Designing a minibinder against an AsnC-type protein from Nitrosotalea

The chemical problem at this site was to cover a largely greasy surface while satisfying the polar groups running through it. The target, an HTH AsnC-type domain-containing protein from Nitrosotalea, presented hydrophobic side chains on its strands, along with backbone groups available for hydrogen bonding and a few charges nearby. Every structure and binding outcome here was computed, and none was measured.

The target sequence, possibly one domain of the protein: MSDAFLTVVDKIDRRIIELLMENARIPARQIAIKLRNEGHDIQDRAVAYRIERLEKKQIIKGYETILRQSLVEDFEALYLRFKASKSSDIITDKICNFVKDLPNCLLTATVSGNWNLLILTAKDEHGKKCERQIIEKFCDHIEDYRICNLKFESINTLNMQSVMI

The starting binder, 70 residues long: MKLRFFLDTPLLLKAPFVFAKIAESMGMSPEEFKNVARQLMEFAEKFRGPYGKEVDELREQLDAIERKLQ

In the starting model, the binder's short opening strand paired with the target's backbone, the following loop tucked in beside it, and the first helix lay across the hydrophobic face. Each round edited the best design so far, which we'll call the parent.

Round 1. Here's what Leu12 to Glu did: it sharply lowered predicted affinity. Leu12, in the binder's first helix, had only grazed target Leu106, Leu107 and Leu120, and the variant had no reliable pose. A charge beside those leucines may have been costly, though such light contact hardly explained so large a loss.

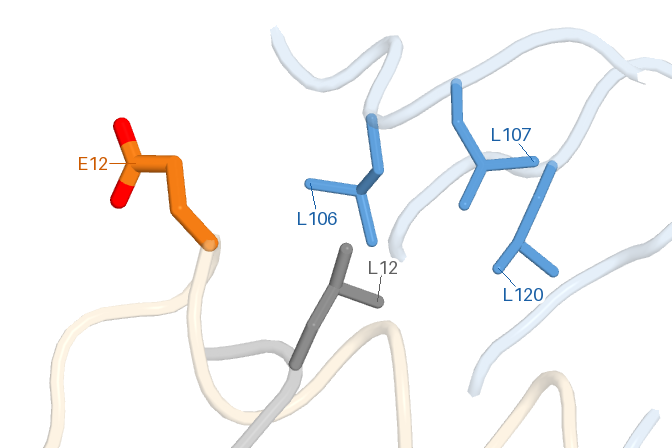
Leu12 to Glu laid onto the parent's pose near target Leu106, Leu107 and Leu120, with the old side chain gray, the new one orange and target residues blue. Here and below, any dashes link polar atoms that lie close in one sampled model; the text counts only contacts that most of the models share.

Round 2. With Lys2 to Leu and Arg4 to Gln, the binder was predicted to associate far less readily. Both residues had paired their backbones with the target, at Thr110 and Thr108 respectively, and Arg4 had also formed a salt bridge with target Asp93. No dependable pose emerged. Neutral glutamine could not supply that bridge, a plausible cause, but the edits were not separated.

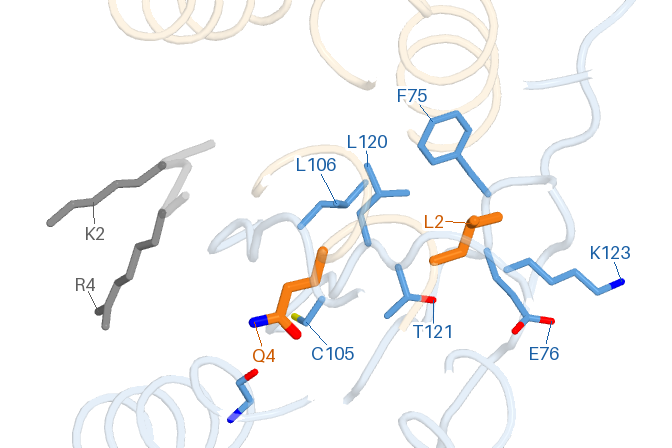
Lys2 to Leu and Arg4 to Gln laid onto the parent's pose, with target Phe75, Val99, Cys105 and Leu106 among the residues drawn.

Round 3. The edit was Phe6 to Tyr, and the modelled hold on the target tightened. In the loop after the binder's strand, Phe6 had nestled against target Cys96, Val99, Lys100, Cys105, Leu107 and Thr108. Tyrosine kept these contacts except Cys96, retained the backbone hydrogen bond to Leu106, and added packing there and a hydrogen bond to Thr108. Its hydroxyl apparently found a polar partner while the ring kept its place. This became the parent.

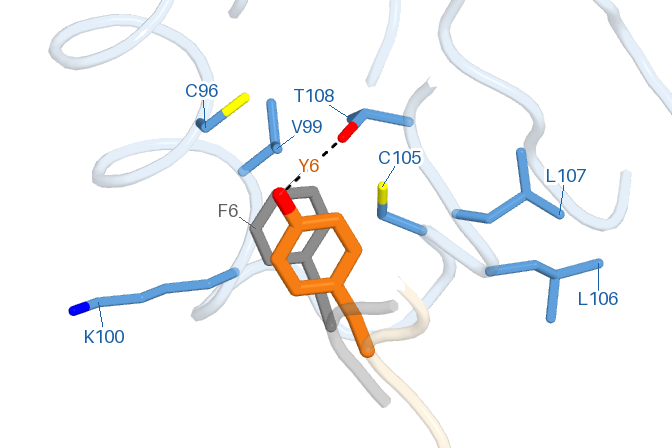
Phe6 to Tyr among target Cys96, Val99, Lys100 and Cys105 through Thr108.

Round 4. Phe19 to Ile lowered predicted affinity. Either side chain reached from the first helix to target Leu107, but the pose shifted. Binder Leu11 and Phe17 left target Phe75, and Leu7 left Cys105, while Val18 gained target Phe152 and Lys2 a further hydrogen bond to Thr110. The smaller, branched side chain probably seated the helix less well.

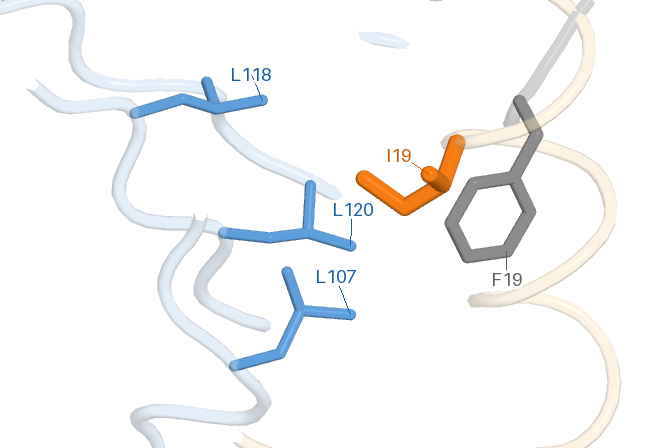
Phe19 to Ile beside target Leu107, Leu118 and Leu120.

Round 5. The variant carrying Lys2 to Trp and Ala20 to Phe was expected to associate much less readily. Lys2 had been paired with target Thr110 through its backbone, and Ala20, in the first helix, had just brushed target Ile155. The model could not place the variant with confidence. Either bulky ring might have caused crowding.

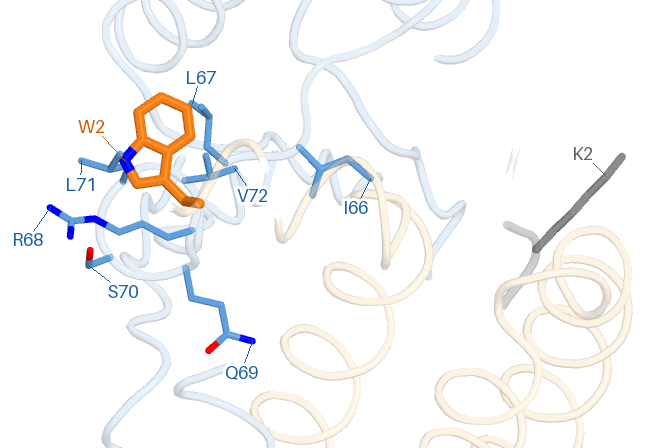
Lys2 to Trp laid onto the parent's pose, with target Ile66 through Val72.

Round 6. The edits were Leu7 to Ile and Phe19 to Leu, and the computed hold became far looser. The binder's loop residue Leu7 had rested on target Asn104 and Cys105, and Phe19 on Leu107. No convincing pose remained. Both replacements were still hydrophobic, suggesting that shape mattered at one position or both.

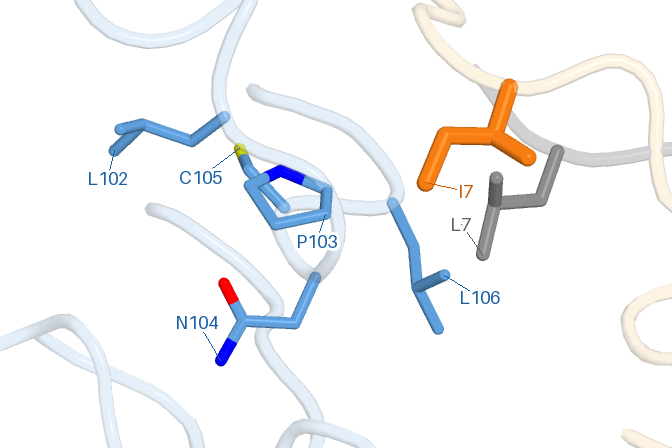
Leu7 to Ile beside target Leu102 through Leu106.

Round 7. Here's what Leu12 to Glu did on the parent carrying Tyr6: it raised predicted affinity. Glutamate lay against target Leu106, as leucine had in this parent, but the pose moved. Binder Leu11 and Lys14 gained hydrogen bonds to the backbone of target Ser70, and Lys14 also to that of Val72. Meanwhile, binder Leu11 and Ala15 left target Phe75, and Leu7 loosened from Cys105. Only Tyr6 distinguished this from round 1, so perhaps a better anchored loop let the helix resettle around the charge. Glu12 was carried forward.

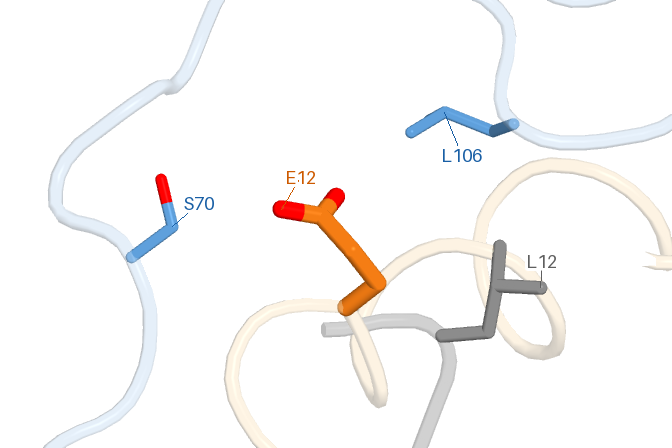
Leu12 to Glu near target Ser70 and Leu106, with the old binder laid onto the new pose.

Round 8. With Leu7 to Phe and Ile22 to Arg, predicted association fell steeply. Leu7 had been skimming target Cys105 and Leu106, while Ile22, in the first helix, had leaned on target Leu150. The variant found no settled pose. A charge on that greasy patch was a likely liability, although the larger loop residue could also have contributed.

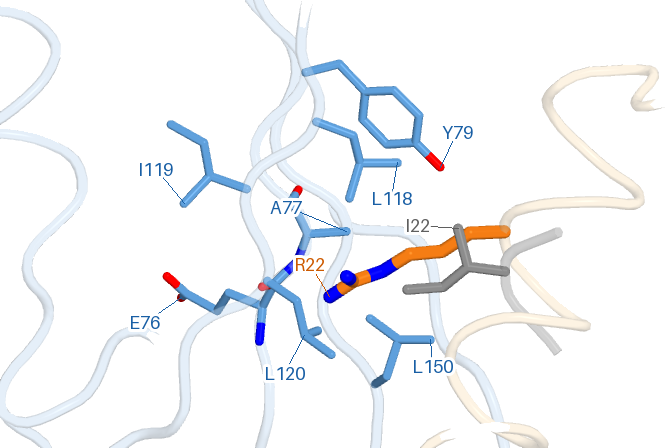
Ile22 to Arg laid onto the parent's pose, near target Tyr79, Leu118, Leu120 and Leu150.

Round 9. The edit was Leu7 to Gln, and the modelled hold was much looser. Leucine had made only glancing contact with target Cys105 and Leu106, yet glutamine left the complex without a reliable pose. The contacts did not explain this, though in this parent the amide may have lacked a partner.

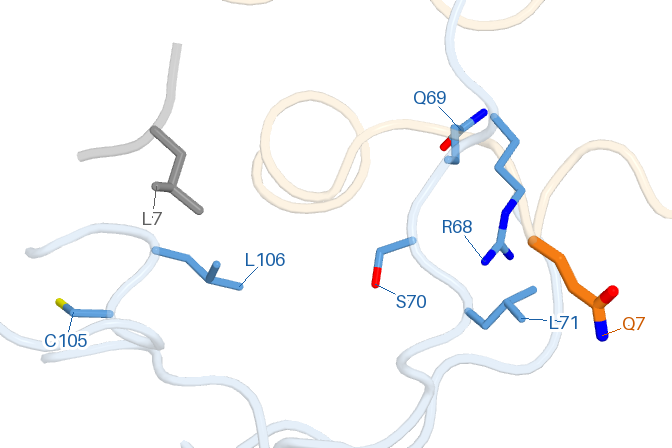
Leu7 to Gln laid onto the parent's pose, with target Arg68 through Leu71, Cys105 and Leu106.

Round 10. Together, Phe19 to Met and Tyr51 to Phe greatly lowered predicted affinity. Phe19 had covered target Leu107, Ala109 and Leu118. Tyr51, in a later binder loop, had touched target Ile66 and Leu67 and hydrogen-bonded to the latter's backbone. One edit removed a flat ring and the other a hydroxyl, and either loss might explain why no trustworthy pose appeared.

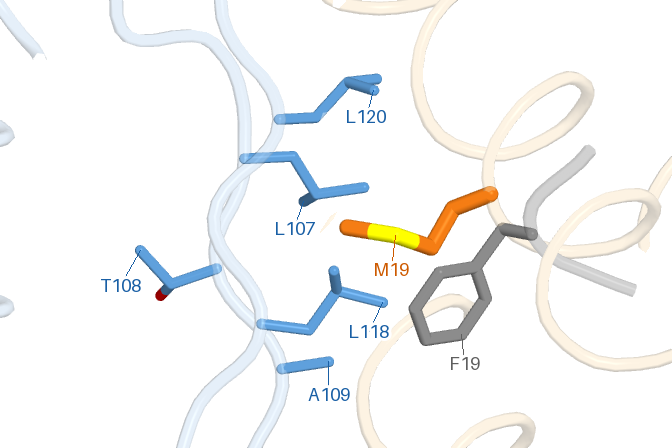
Phe19 to Met beside target Leu107, Thr108, Ala109, Leu118 and Leu120.

Round 11. The Arg4 to Lys variant was predicted to associate far less readily. From the binder's strand, arginine had bridged to target Asp93 and rested on Cys96, and with lysine the pose became uncertain. Since the charge was preserved, arginine's reach and its broad, hydrogen-bonding guanidinium group were probably what counted. That reading also fitted round 2.

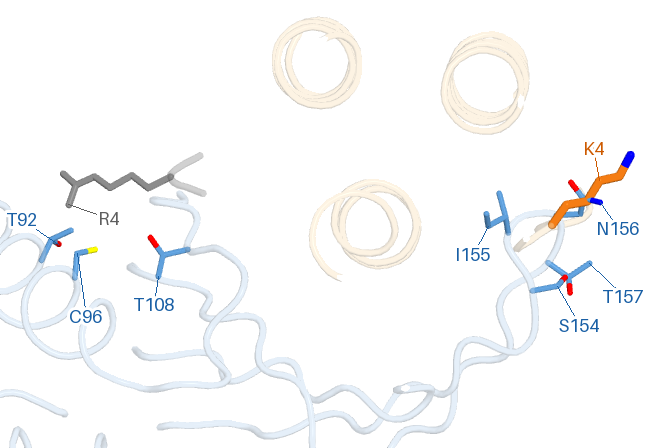
Arg4 to Lys laid onto the parent's pose, with target Thr92, Cys96, Thr108 and Ser154 through Thr157.

Round 12. The edit was Gln61 to Leu, and the computed hold loosened. In the binder's third helix, glutamine had brushed target Ile155 and Asn156, whereas leucine made no lasting contact. Binder Leu11 and Lys14 lost their hydrogen bonds to target Ser70 and Val72 respectively, and Glu12 left Leu106, although Lys14 gained Gln69. The cost thus seemed to be indirect.

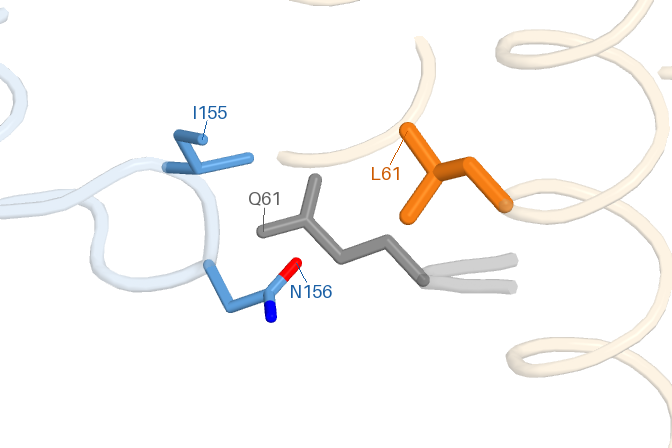
Gln61 to Leu near target Ile155 and Asn156.

Round 13. Here's what Leu7 to Gln with Pro16 to Leu did: it raised predicted affinity. Where Leu7 had merely skimmed the target, Gln7 hydrogen-bonded to the backbone of target Leu102 and Cys105 and packed against Leu106. Pro16, in the first helix, had no steady contact, and Leu16 only grazed target Leu107. As the pose shifted, binder Leu11 traded target Ser70 for Phe75 and Leu106, Pro50 and Tyr51 left target Ile66, and Tyr51 gained Val163. Gln7 alone had fared badly on this same parent, so replacing proline may have relaxed the helix enough for the amide to reach its partners. Leu16 was never tried alone, and both edits were carried forward.

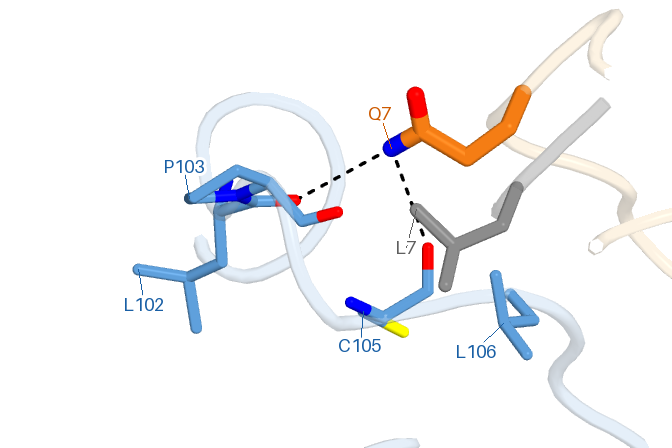
Leu7 to Gln beside target Leu102, Pro103, Cys105 and Leu106.

Round 14. With Tyr6 to His and Glu54 to Leu, the binder was expected to associate much less readily. Tyr6 had filled the site around target Val99 and Leu107 and bonded to Thr108, while Glu54, in the third helix, had lain against target Asn159 and Met160. No secure pose was found. Histidine's smaller, more polar ring might have fitted poorly, but it was not tested separately.

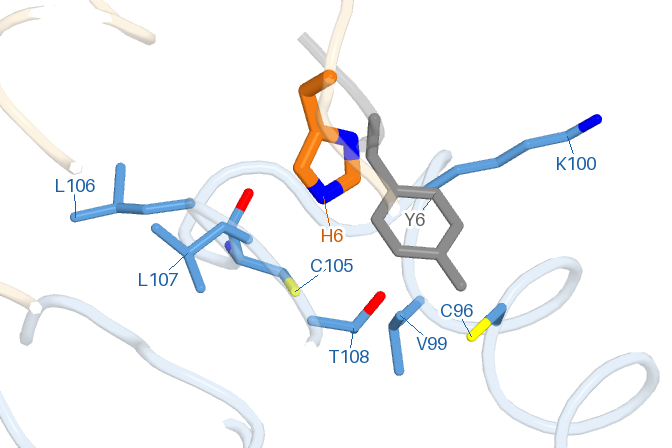
Tyr6 to His among target Cys96, Val99, Lys100 and Cys105 through Thr108.

Round 15. The edit was Glu54 to Ala, and the modelled hold was about as tight as before. Alanine gave up the contacts with target Asn159 and Met160, so these apparently contributed little. That pointed toward His6 as the trouble in round 14, without clearing Leu54. The parent kept its glutamate.

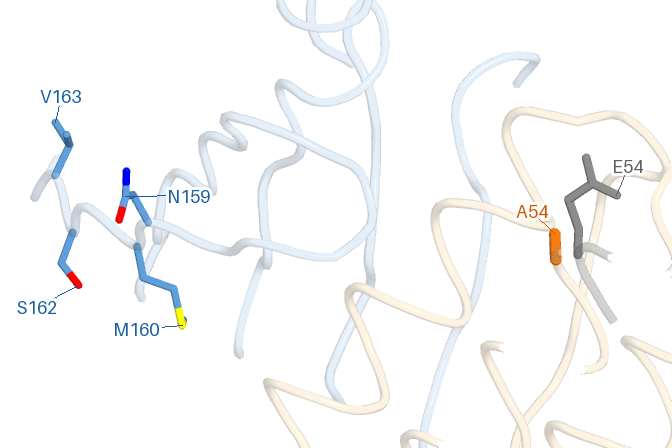
Glu54 to Ala near target Asn159, Met160, Ser162 and Val163.

Round 16. Glu57 to Met left predicted affinity essentially unchanged. From the third helix, glutamate had grazed target Thr157, and methionine grazed Thr157 and Asn159. It probably buried too little surface to matter, and the parent stayed as it was.

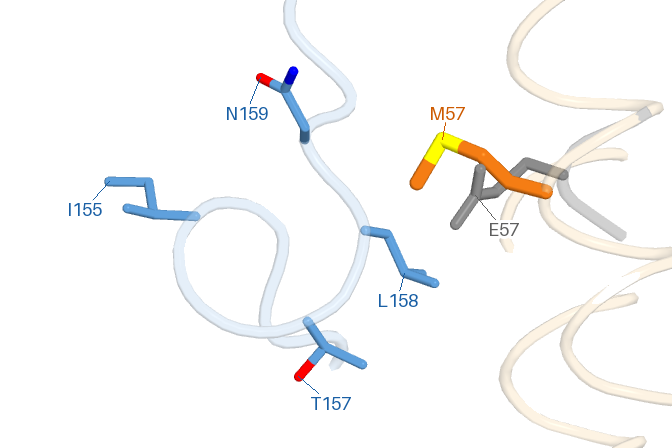
Glu57 to Met near target Ile155, Thr157, Leu158 and Asn159.

Round 17. The variant with Ala15 to Ile and Val18 to Arg was predicted to associate far less readily. On the first helix, Ala15 had sat against target Leu106, and Val18 among target Phe75, Leu120, Leu150 and Phe152. The model offered no firm pose. Burying arginine in that oily cluster would likely be expensive, and isoleucine might also have crowded a space that suited alanine.

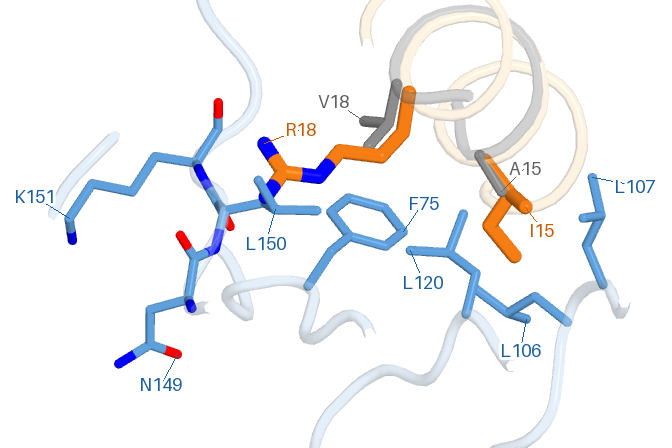
Ala15 to Ile and Val18 to Arg laid onto the parent's pose, near target Phe75, Leu106, Leu120 and Leu150.

Round 18. The edits were Lys14 to Ile and Phe17 to Val, both in the first helix, and the computed hold loosened. Ile14 kept target Phe75 and added Gln69, while Val17 kept target Phe152 and added Leu158 and Met160. Target Val163 passed from binder Tyr51 to Lys21. These broader contacts did not explain the loss, but beta-branched residues generally suit helices poorly.

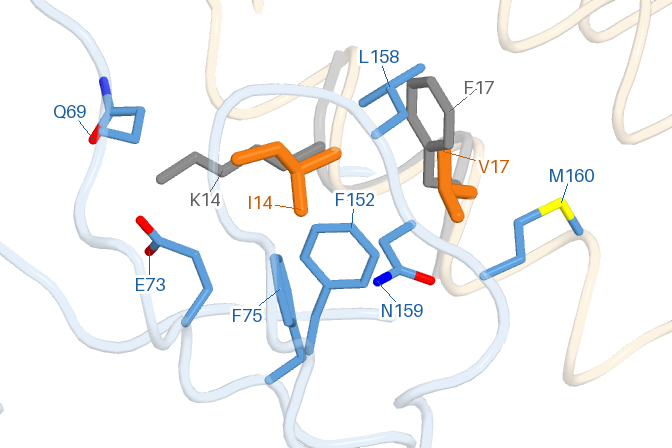
Lys14 to Ile and Phe17 to Val near target Gln69, Phe75, Phe152, Leu158 and Met160, with the old binder laid onto the new pose.

Round 19. Here's what Asn35 to Asp did: it kept predicted affinity about the same. Neither residue, in the binder's second helix, made steady contact with the target, so the new charge presumably went unnoticed. The parent was retained.

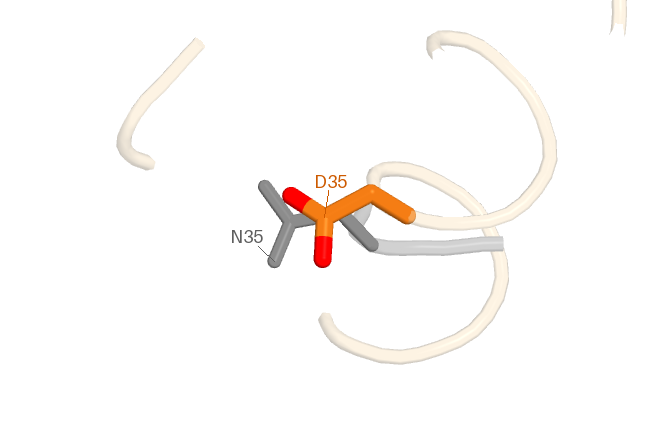
Asn35 to Asp, with no target residue close enough to be drawn.

The best design overall came from round 13 and carried Phe6 to Tyr, Leu7 to Gln, Leu12 to Glu and Pro16 to Leu. It was predicted to bind far better than the start, with a confidently modelled interface.

Its sequence: MKLRFYQDTPLELKALFVFAKIAESMGMSPEEFKNVARQLMEFAEKFRGPYGKEVDELREQLDAIERKLQ

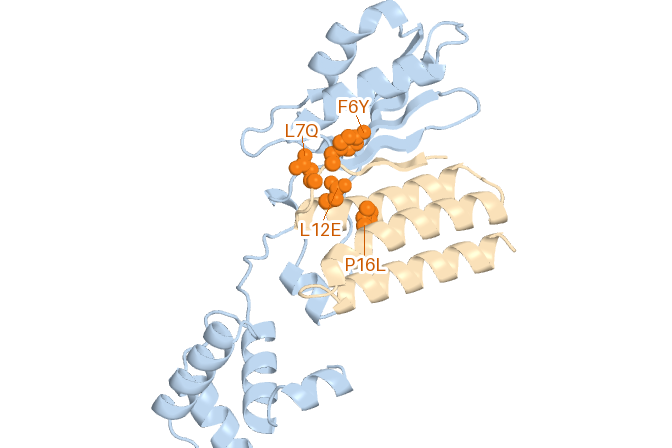
The whole final complex, with the target pale blue, the binder pale orange and side chains that differ from the start as orange spheres.

So what did this target want? The predictions favored a binder strand paired with target Thr108 and Thr110, with arginine at position 4 reaching target Asp93. In the following loop, they favored tyrosine at 6, combining ring packing with a hydrogen bond to Thr108. Glutamine at 7 could engage the target's backbone, but helped only alongside Leu16, just as Glu12 helped only once Tyr6 was present.

Along the first helix, the favored design kept a hydrophobic face: Leu11 and small Ala15 against target Leu106, Phe17, Val18 and Ile22 over the patch formed by target Phe75, Leu120, Leu150 and Phe152, and aromatic Phe19 on target Leu107. Positions 35, 54 and 57 tolerated some edits without predicted gain. The predictions argued against replacing Arg4, even with lysine, shrinking Phe19, or putting leucine at 61. Less certainly, because those edits came in pairs, they discouraged histidine at 6, bulky rings at 2 and 20, and arginine at 18 or 22, where the target offered mainly hydrophobic partners.